# Binding an SsgA Family Regulator, Substitution by Substitution

The target is an SsgA family sporulation/cell division regulator from Streptomyces.

Target sequence: MLPGMTHRIPARLCAERLTVRRDVTVSLTYDCDDPLAVHLSFPAVVSCDGTPVNWTFARSLLATGLHVPAGAGDVQVWPHDERWVAVKLFAPQGYALVELDRRGLRHFLGHSFKAVPPARETRQLAVDALIEALLATGSSDDPGGRQP

Starting binder, which serves as the first reference: NEIAELLDKVAKEIAEAREKLKILRKLRKEGKVTAEEVLEALKPLLEDFREISEKLFAKEIIKKLGLSPRAAFYLNYFAGNQGFAVNDGSNFI

Modelled complex:
Amino acid sequence: MLPGMTHRIPARLCAERLTVRRDVTVSLTYDCDDPLAVHLSFPAVVSCDGTPVNWTFARSLLATGLHVPAGAGDVQVWPHDERWVAVKLFAPQGYALVELDRRGLRHFLGHSFKAVPPARETRQLAVDALIEALLATGSSDDPGGRQP
Amino acid sequence: NEIAELLDKVAKEIAEAREKLKILRKLRKEGKVTAEEVLEALKPLLEDFREISEKLFAKEIIKKLGLSPRAAFYLNYFAGNQGFAVNDGSNFI
């Protein structure tokens, strides 16, 4: 098991109703045991309940969004300008917009690609991860299953 | 309604997929099936999961189908809707 990697990325957080950006440092994490995903974490100070907020979405979405608009639904990523890449995150209660430093994002993705390339090897790992994830949740169907 | 019927269909397909995967996991570890063969066995589920993922947010799908966030993430990846995101905290501004 290879250790995960975490990069601290300069970012600007835009609230749904605010016109002023908040400068924050967010964390992007890639775990080789979760080869398709990246984890975007916001510090507790920007959270309504004082706990860190974590969002998990596809590495490929972030990689594509570095260059062209990508995604629909829960997360959308697009190049905002030469410096910033926009990530819009949706939930039933609303949305948040964060702009990530492009150079920091590119560096993070490059390191993740060196660890687990985006080609056929990633697809093999991802299928095995799907198998394990589905079989693990088979024991957690709520009526009589395990609820951790 | 139409969404409820699709959710019931997907739930059944998940159960069927889990039974297939008990066998396919072993064969996969033994090198007797390829990743593509596993995906082909799951094709009906993936097609219907794509349809529901275009109609509901990830959090709703996870709750209604009783999926772990990880299982939902990987199903969506192979279903082809890459705008799927899982949040483990509900409070973000």
């Amino acid at each position: 098991m290879l250790p995960g990697m975490t990069h601290r990325i300069p970012a600007r957080l835009c609230a749904e109703r605010l016109t002023v950006r908040r400068d924050v440092t967010v964390s992007l994490t890639y775990d080789c045991d979760d080869p398709l995903a990246v984890h975007l974490s916001f510090p507790a100070v920007v959270s309504c309940d004082g706990t860190p907020v974590n969002w998990t979405f596809a590495r490929s979405l972030l990689a594509t969004g570095l260059h062209v608009p990508a995604g629909a639904g829960d997360v959308q990523v697009w190049p905002h300008d030469e410096r910033w890449v926009a990530v819009k995150l949706f939930a039933p209660q609303g949305y948040a917009l964060v702009e990530l430093d492009r150079r920091g994002l590119r560096h993070f993705l490059g390191h993740s690609f060196k660890a687990v390339p985006p080609a056929r090897e990633t697809r093999q790992l991802a299928v095995d991860a799907l198998i394990e994830a589905l079989l693990a949740t088979g024991s957690s169907d709520d009526p009589g299953g395990r609820q951790p | 309604n139409e969404i409820a019927e699709l959710l019931d269909k997907v739930a059944k397909e998940i159960a069927e997929a889990r039974e297939k995967l008990k066998i396919l996991r072993k064969l996969r570890k033994e090198g007797k099936v390829t990743a593509e063969e596993v995906l082909e066995a799951l094709k009906p589920l993936l097609e219907d999961f794509r349809e529901i993922s275009e109609k509901l947010f990830a959090k709703e799908i996870i709750k209604k189908l009783g999926l772990s966030p990880r299982a939902a993430f990987y199903l969506n990846y192979f279903a082809g809707n890459q705008g799927f995101a899982v949040n483990d905290g509900s409070n973000f501004i």

Every structure and every outcome here is computed rather than measured: none of these binders has been made or tested, and all effects on binding are predictions.

## D88N

Is D88N, in a binder loop, likely to make the binder stickier toward the target?

Prediction: Yes, likely stickier, so N88 joins the reference. In the old model, D88 pairs backbone to backbone with the target's N54. N88 keeps that pairing and adds a hydrogen bond to the target's T56. Nearby, the binder's S90 gains a hydrogen bond to the target's D49, while the binder's I93 no longer packs against L13. The neutral amide's extra bond may help, but the neighbors shift too, so the cause is not settled.

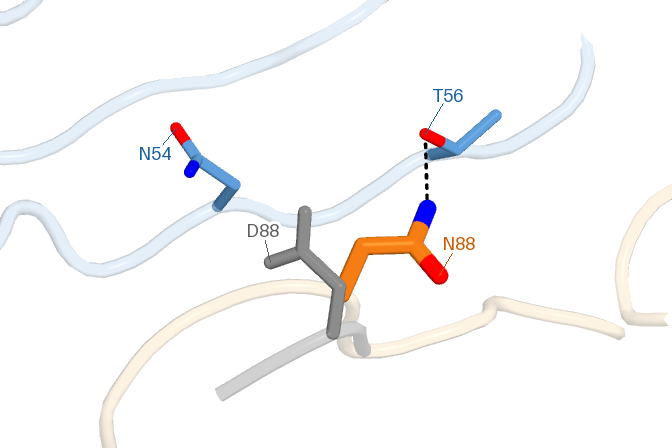
Close-up of D88N with the target's N54 and T56; the old side chain is gray, the new one orange and the target's residues blue. The close-ups each come from a single predicted structure, whose polar contacts are dashed; the text counts only contacts that most of the models share.

## Q82E

Will Q82E, in the loop after the binder's helix 4, let the binder engage the target more strongly?

Prediction: No, less strongly; Q82 stays. Q82 only grazes the target's L61 and V75, and E82 keeps just the light touch on L61. The binder's A85 also stops packing against the target's F57. The substitution swaps a neutral side chain for a negative one, and the model shows no positive target partner for it. That may explain the loss, though contacts this slight are thin evidence.

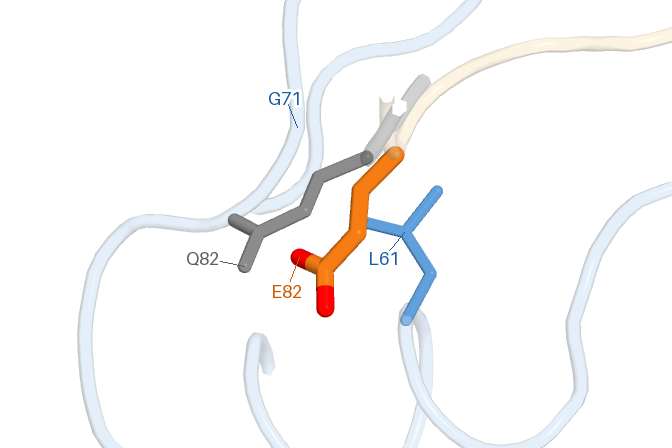
Close-up of Q82E with the target's L61 and G71.

## F92I

Following F92I, near the binder's C-terminal end, how does the binder compare with the reference in its binding to the target?

Prediction: It binds worse than the reference, so F92 is retained. F92 is packed among the target's L13, F42, V46, V53, L89 and A96, a thoroughly greasy setting. I92 is greasy too, and still packs on L13, F42, V53 and A96, but it loses V46 and L89. The likely reason is size: isoleucine is smaller than phenylalanine and fills less of the pocket.

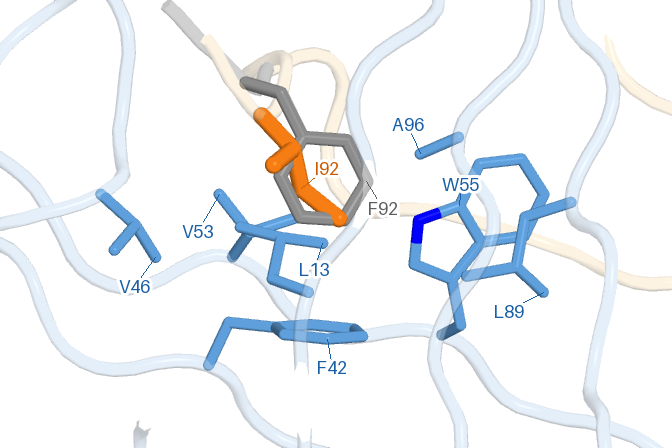
Close-up of F92I with the target's L13, F42, V46, V53, W55, L89 and A96.

## F73Y

Is the F73Y variant, changed in the binder's helix 4, a poorer binder of the target than the reference?

Prediction: Yes, a much poorer binder, and F73 remains. F73 packs on the target's L36, A37, F57 and A58. Y73 keeps the last three and trades its packing on L36 for a hydrogen bond to that residue's backbone. One added hydroxyl is the whole difference. A plausible inference is that a polar group is costly in this mostly nonpolar spot, and that the new bond does not repay it.

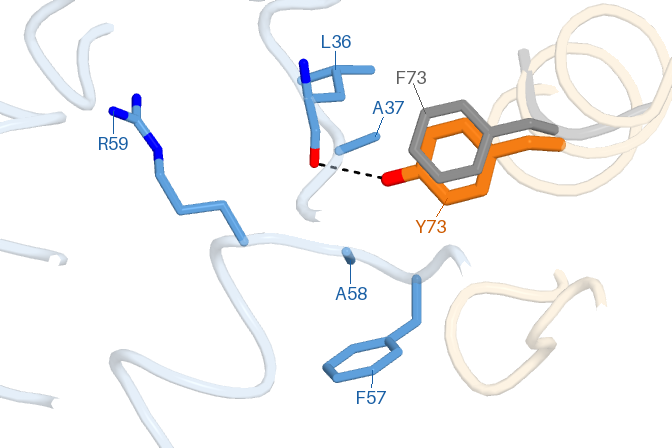
Close-up of F73Y with the target's L36, A37, F57, A58 and R59.

## R18N

If we swap in the R18N variant, changed in the binder's helix 1, does the binder hold onto the target any differently?

Prediction: Yes, it loses hold, and R18 is kept. The long R18 side chain makes a hydrogen bond to the backbone of the target's L134. The much shorter N18 loses it and merely brushes L135. Reach is the probable issue. Changes farther away are mixed: the binder's R70 gains a bond to the backbone of the target's D33, while the binder's A58 gives up a backbone hydrogen bond to D74.

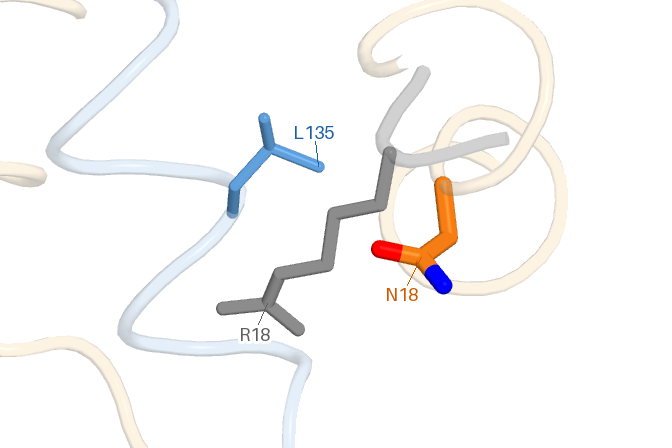
Close-up of R18N with the target's L135, the old binder laid onto the new pose.

## Y74T

Is this binder a worse binder after Y74T, in helix 4, than the reference is?

Prediction: Yes, it binds worse, so Y74 stays in place. Y74 does two jobs: it hydrogen-bonds to the target's D34 and packs on L36, A126, A129 and L130. T74 retains only the packing on L130. Threonine still has a hydroxyl, but it is small and lacks the aromatic ring, which likely accounts for the lost contact surface.

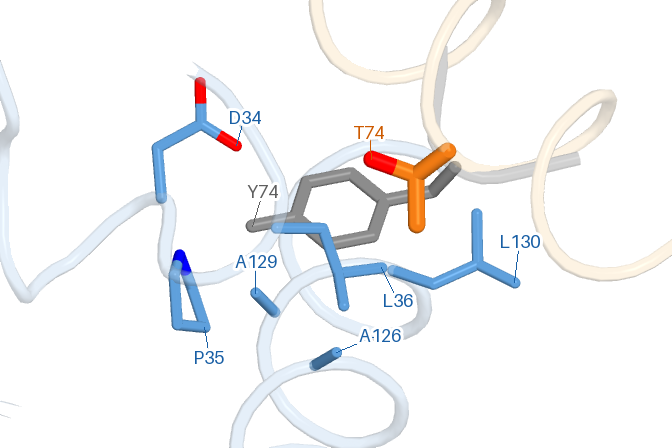
Close-up of Y74T with the target's D34, P35, L36, A126, A129 and L130.

## N76A with N91S

Is the pair N76A, in helix 4, and N91S, in the C-terminal loop, likely to make the binder stickier toward the target?

Prediction: Yes, likely stickier, and both substitutions enter the reference. Position 76 has no steady target contact before or after. At 91, the backbone pairing with the target's C48 survives, while S91 also packs on C48 and hydrogen-bonds to Q93. In helix 4, the binder's Y77 now packs on the target's A58 and F78 on L36. The small serine may suit its site, but the two changes came together, so neither can claim the gain.

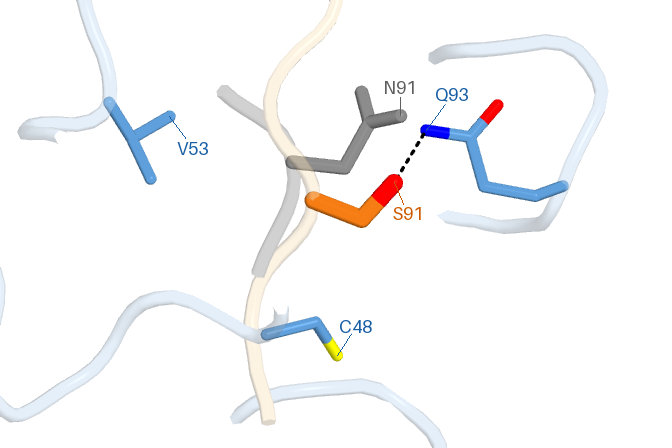
Close-up of N91S with the target's C48, V53 and Q93.

## R28N with Y77I

Will R28N, in helix 1, together with Y77I, in helix 4, let the binder engage the target more strongly?

Prediction: No, about as strongly; neither is carried forward. R28 forms a salt bridge with the target's D128 and a hydrogen bond to Q124. N28 has no charge to offer, yet hydrogen-bonds to both. I77 still packs on the target's L36 but gives up A58. The retained contacts may be enough to hold the balance, although a pair cannot show whether one change hides the effect of the other.

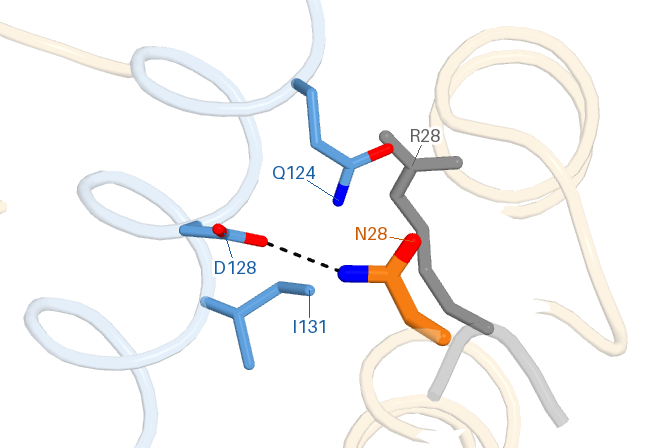
Close-up of R28N with the target's Q124, D128 and I131.

## K29R

Following K29R, in helix 1, how does the binder compare with the reference in its binding to the target?

Prediction: It binds comparably, and K29 stays in the reference. K29 is barely in touch with the target's E132, whereas R29 forms a salt bridge with it. Both side chains are positive, so the character of the site hardly changes. The new bridge brings no visible benefit, perhaps because a charge pair at this position adds little overall.

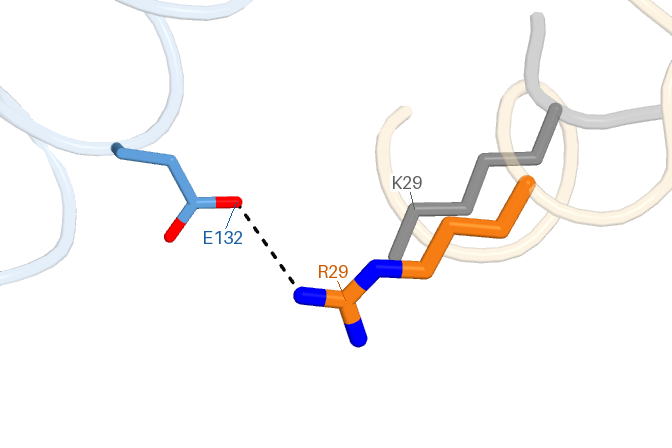
Close-up of K29R with the target's E132.

## N88D

Is the N88D variant, which restores the original loop residue, a poorer binder of the target than the reference?

Prediction: No, an equivalent binder; N88 is kept. N88 now makes hydrogen bonds to the backbones of the target's P52 and N54. D88 loses these but keeps the backbone pairing with N54 and its packing there. Elsewhere, the binder's I93 gains packing on A96 while its S90 drops a bond to T51. The advantage predicted for asparagine in the starting design does not show in this changed setting, so the preference looks dependent on context.

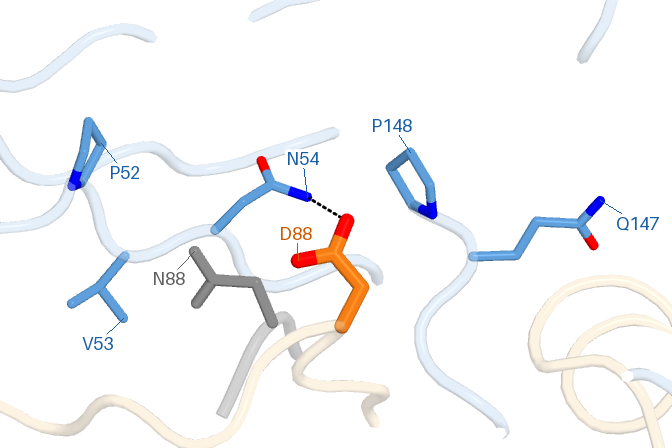
Close-up of N88D with the target's P52, V53, N54, Q147 and P148.

## A76K

If we swap in the A76K variant, changed in helix 4, does the binder hold onto the target any differently?

Prediction: Yes, it loses hold, and A76 remains. A76 has no steady target contact, while K76 reaches a salt bridge with the target's D74. On paper that is an attractive match of opposite charges. Yet the binder's Y77 stops packing on A58, its F78 leaves L36, and its R28 loses a hydrogen bond to Q124. Those losses may outweigh the bridge, though the contacts cannot prove it.

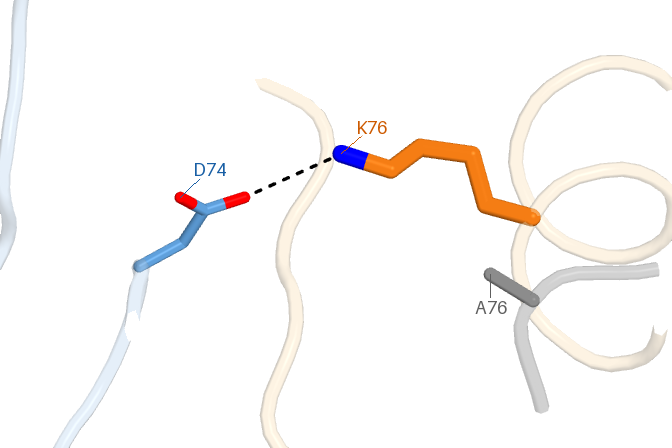
Close-up of A76K with the target's D74.

## K55P

Is this binder a worse binder after K55P, in the loop before helix 3, than the reference is?

Prediction: No, it binds better, and P55 is carried forward. Neither residue steadily touches the target, so any effect must be indirect. Next door, the binder's L56 gains packing on the target's G73, and F57 gains a backbone hydrogen bond to D74. In exchange, F78 loses L36 and A85 its backbone bond to D74. Proline stiffens a chain, which might help this loop settle, but that remains an inference.

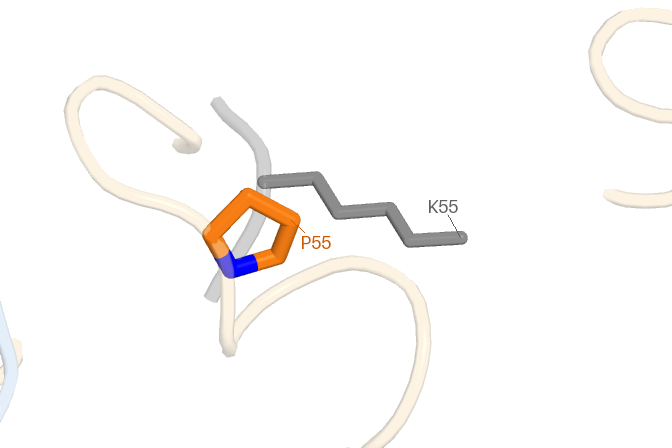
Close-up of K55P, with no target residue close enough to be drawn.

## G83W

Is G83W, in the loop after helix 4, likely to make the binder stickier toward the target?

Prediction: No, likely far less sticky; G83 is retained. G83 pairs backbone to backbone with the target's D74 and V75. W83 loses both bonds and packs on L61, G71 and A72 instead. The binder's F57 also loses its backbone bond to D74. Glycine has no side chain and tryptophan has the largest, so bulk probably prevents the close backbone pairing, and the new greasy contacts do not compensate.

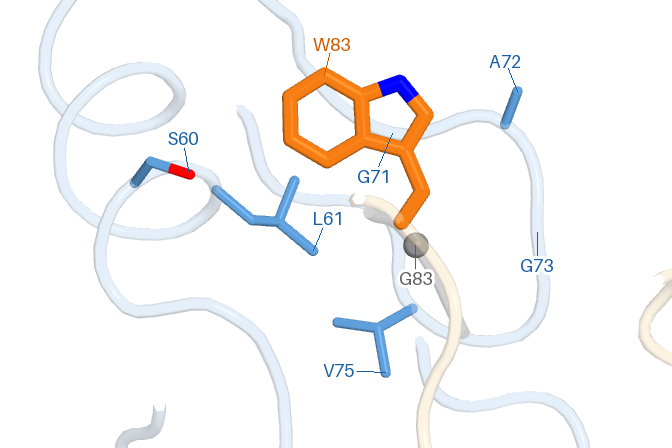
Close-up of G83W with the target's S60, L61, G71, A72, G73 and V75.

## R18K with L67N

Will R18K, in helix 1, together with L67N, in the loop before helix 4, let the binder engage the target more strongly?

Prediction: No, less strongly; R18 and L67 both stay. K18 keeps the positive charge but swaps the bond to the backbone of the target's L134 for one to the backbone of T137, plus packing on L135. L67 lightly touches L134, and the polar N67 has no steady contact. The binder's L56 and F57 also lose their contacts with G73 and D74. Either change could be responsible; the pair does not separate them.

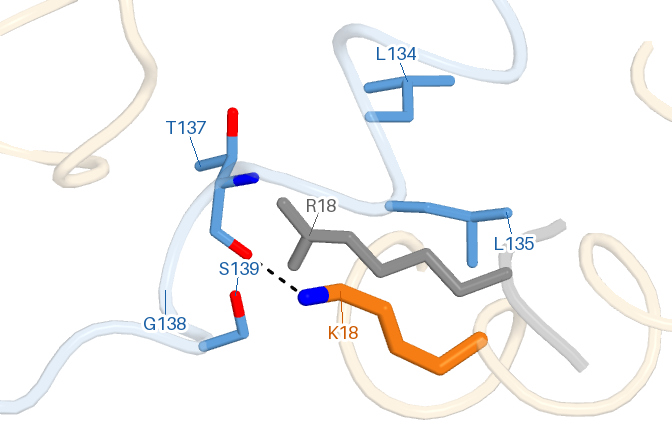
Close-up of R18K with the target's L134, L135, T137, G138 and S139.

## P69T

Following P69T, near the start of helix 4, how does the binder compare with the reference in its binding to the target?

Prediction: It binds far worse than the reference, so P69 stays. P69 has only faint contact with the target's D142 and Q147, and T69 has none that lasts. The binder's L56 and F57 lose their contacts with G73 and D74, though A58 gains a backbone bond to D74. These shifts do not readily explain so large a drop. Losing proline's stiffness at this point may matter.

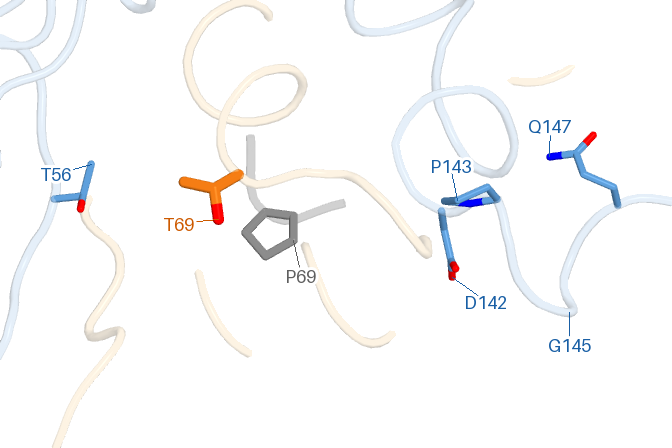
Close-up of P69T with the target's T56, D142, P143, G145 and Q147.

## K29P

Is the K29P variant, changed within helix 1, a poorer binder of the target than the reference?

Prediction: Yes, a poorer binder, and K29 is kept. The direct loss is small, since K29 only skims the target's E132. The wider changes are more telling: the binder's R28 loses its salt bridge with D128 and its bond to Q124, and L21 no longer packs on L134. Proline fits poorly inside a helix, so a disturbed helix 1 is the likely cause.

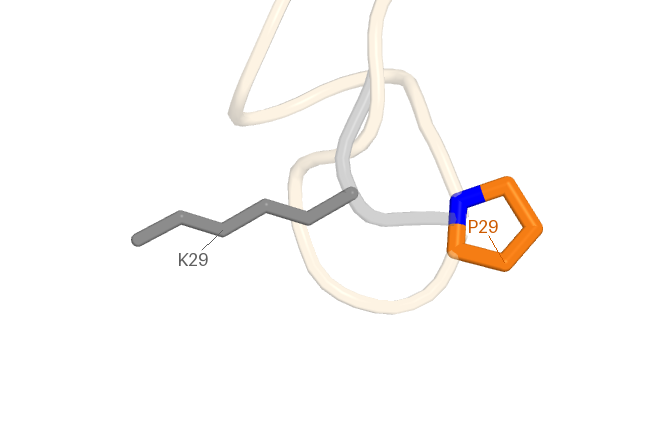
Close-up of K29P, the old binder laid onto the new pose, with no target residue close enough to be drawn.

## The design that emerges

The overall best is the reference after K55P, carrying D88N, N76A, N91S and K55P. It is predicted to bind far better than the starting design.

Final binder sequence: NEIAELLDKVAKEIAEAREKLKILRKLRKEGKVTAEEVLEALKPLLEDFREISEPLFAKEIIKKLGLSPRAAFYLAYFAGNQGFAVNNGSSFI

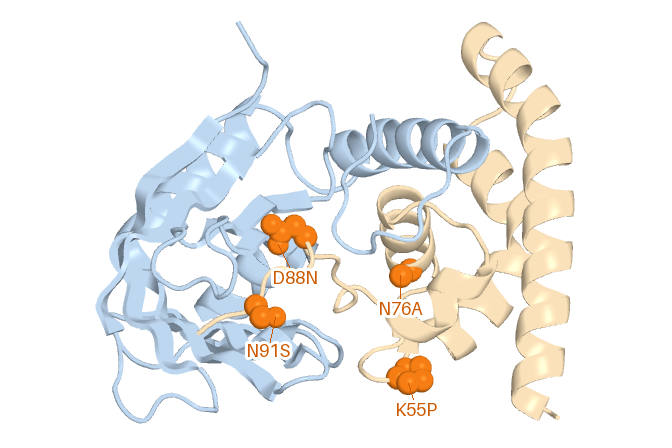
The whole final complex, with the target pale blue, the binder pale orange and the side chains that differ from the start shown as orange spheres.

## What this target wants from a binder

The predictions favor large aromatic side chains at three binder positions: F92 in the pocket around the target's L13, F42 and V53, F73 against L36, A37, F57 and A58, and Y74 where packing meets a hydrogen bond to D34. Shrinking F92 or Y74 is predicted to cost binding, and so is adding a hydroxyl to F73.

Position 18 favors arginine over asparagine; lysine also fared worse, but only alongside L67N. Position 83 favors glycine, which leaves room for backbone pairing with D74 and V75. At 82, neutral glutamine is preferred to glutamate.

Some positions matter without much contact. The predictions favor P69 near the start of helix 4 and P55 in its loop, but advise against proline at 29 within helix 1, where lysine and arginine look interchangeable. A76 is preferred to lysine, even though lysine finds a charged partner. The gain from N76A and N91S belongs to the pair, and the choice between D and N at 88 seems to depend on the rest of the design.

Other modelled contacts, such as L21 and V38 on the target's I131, or R25 with E132, were never varied, so their importance is only presumed. The broad lesson is to fill the greasy pockets, protect the backbone pairing and keep the helices sound, and not to expect a new salt bridge to improve binding by itself.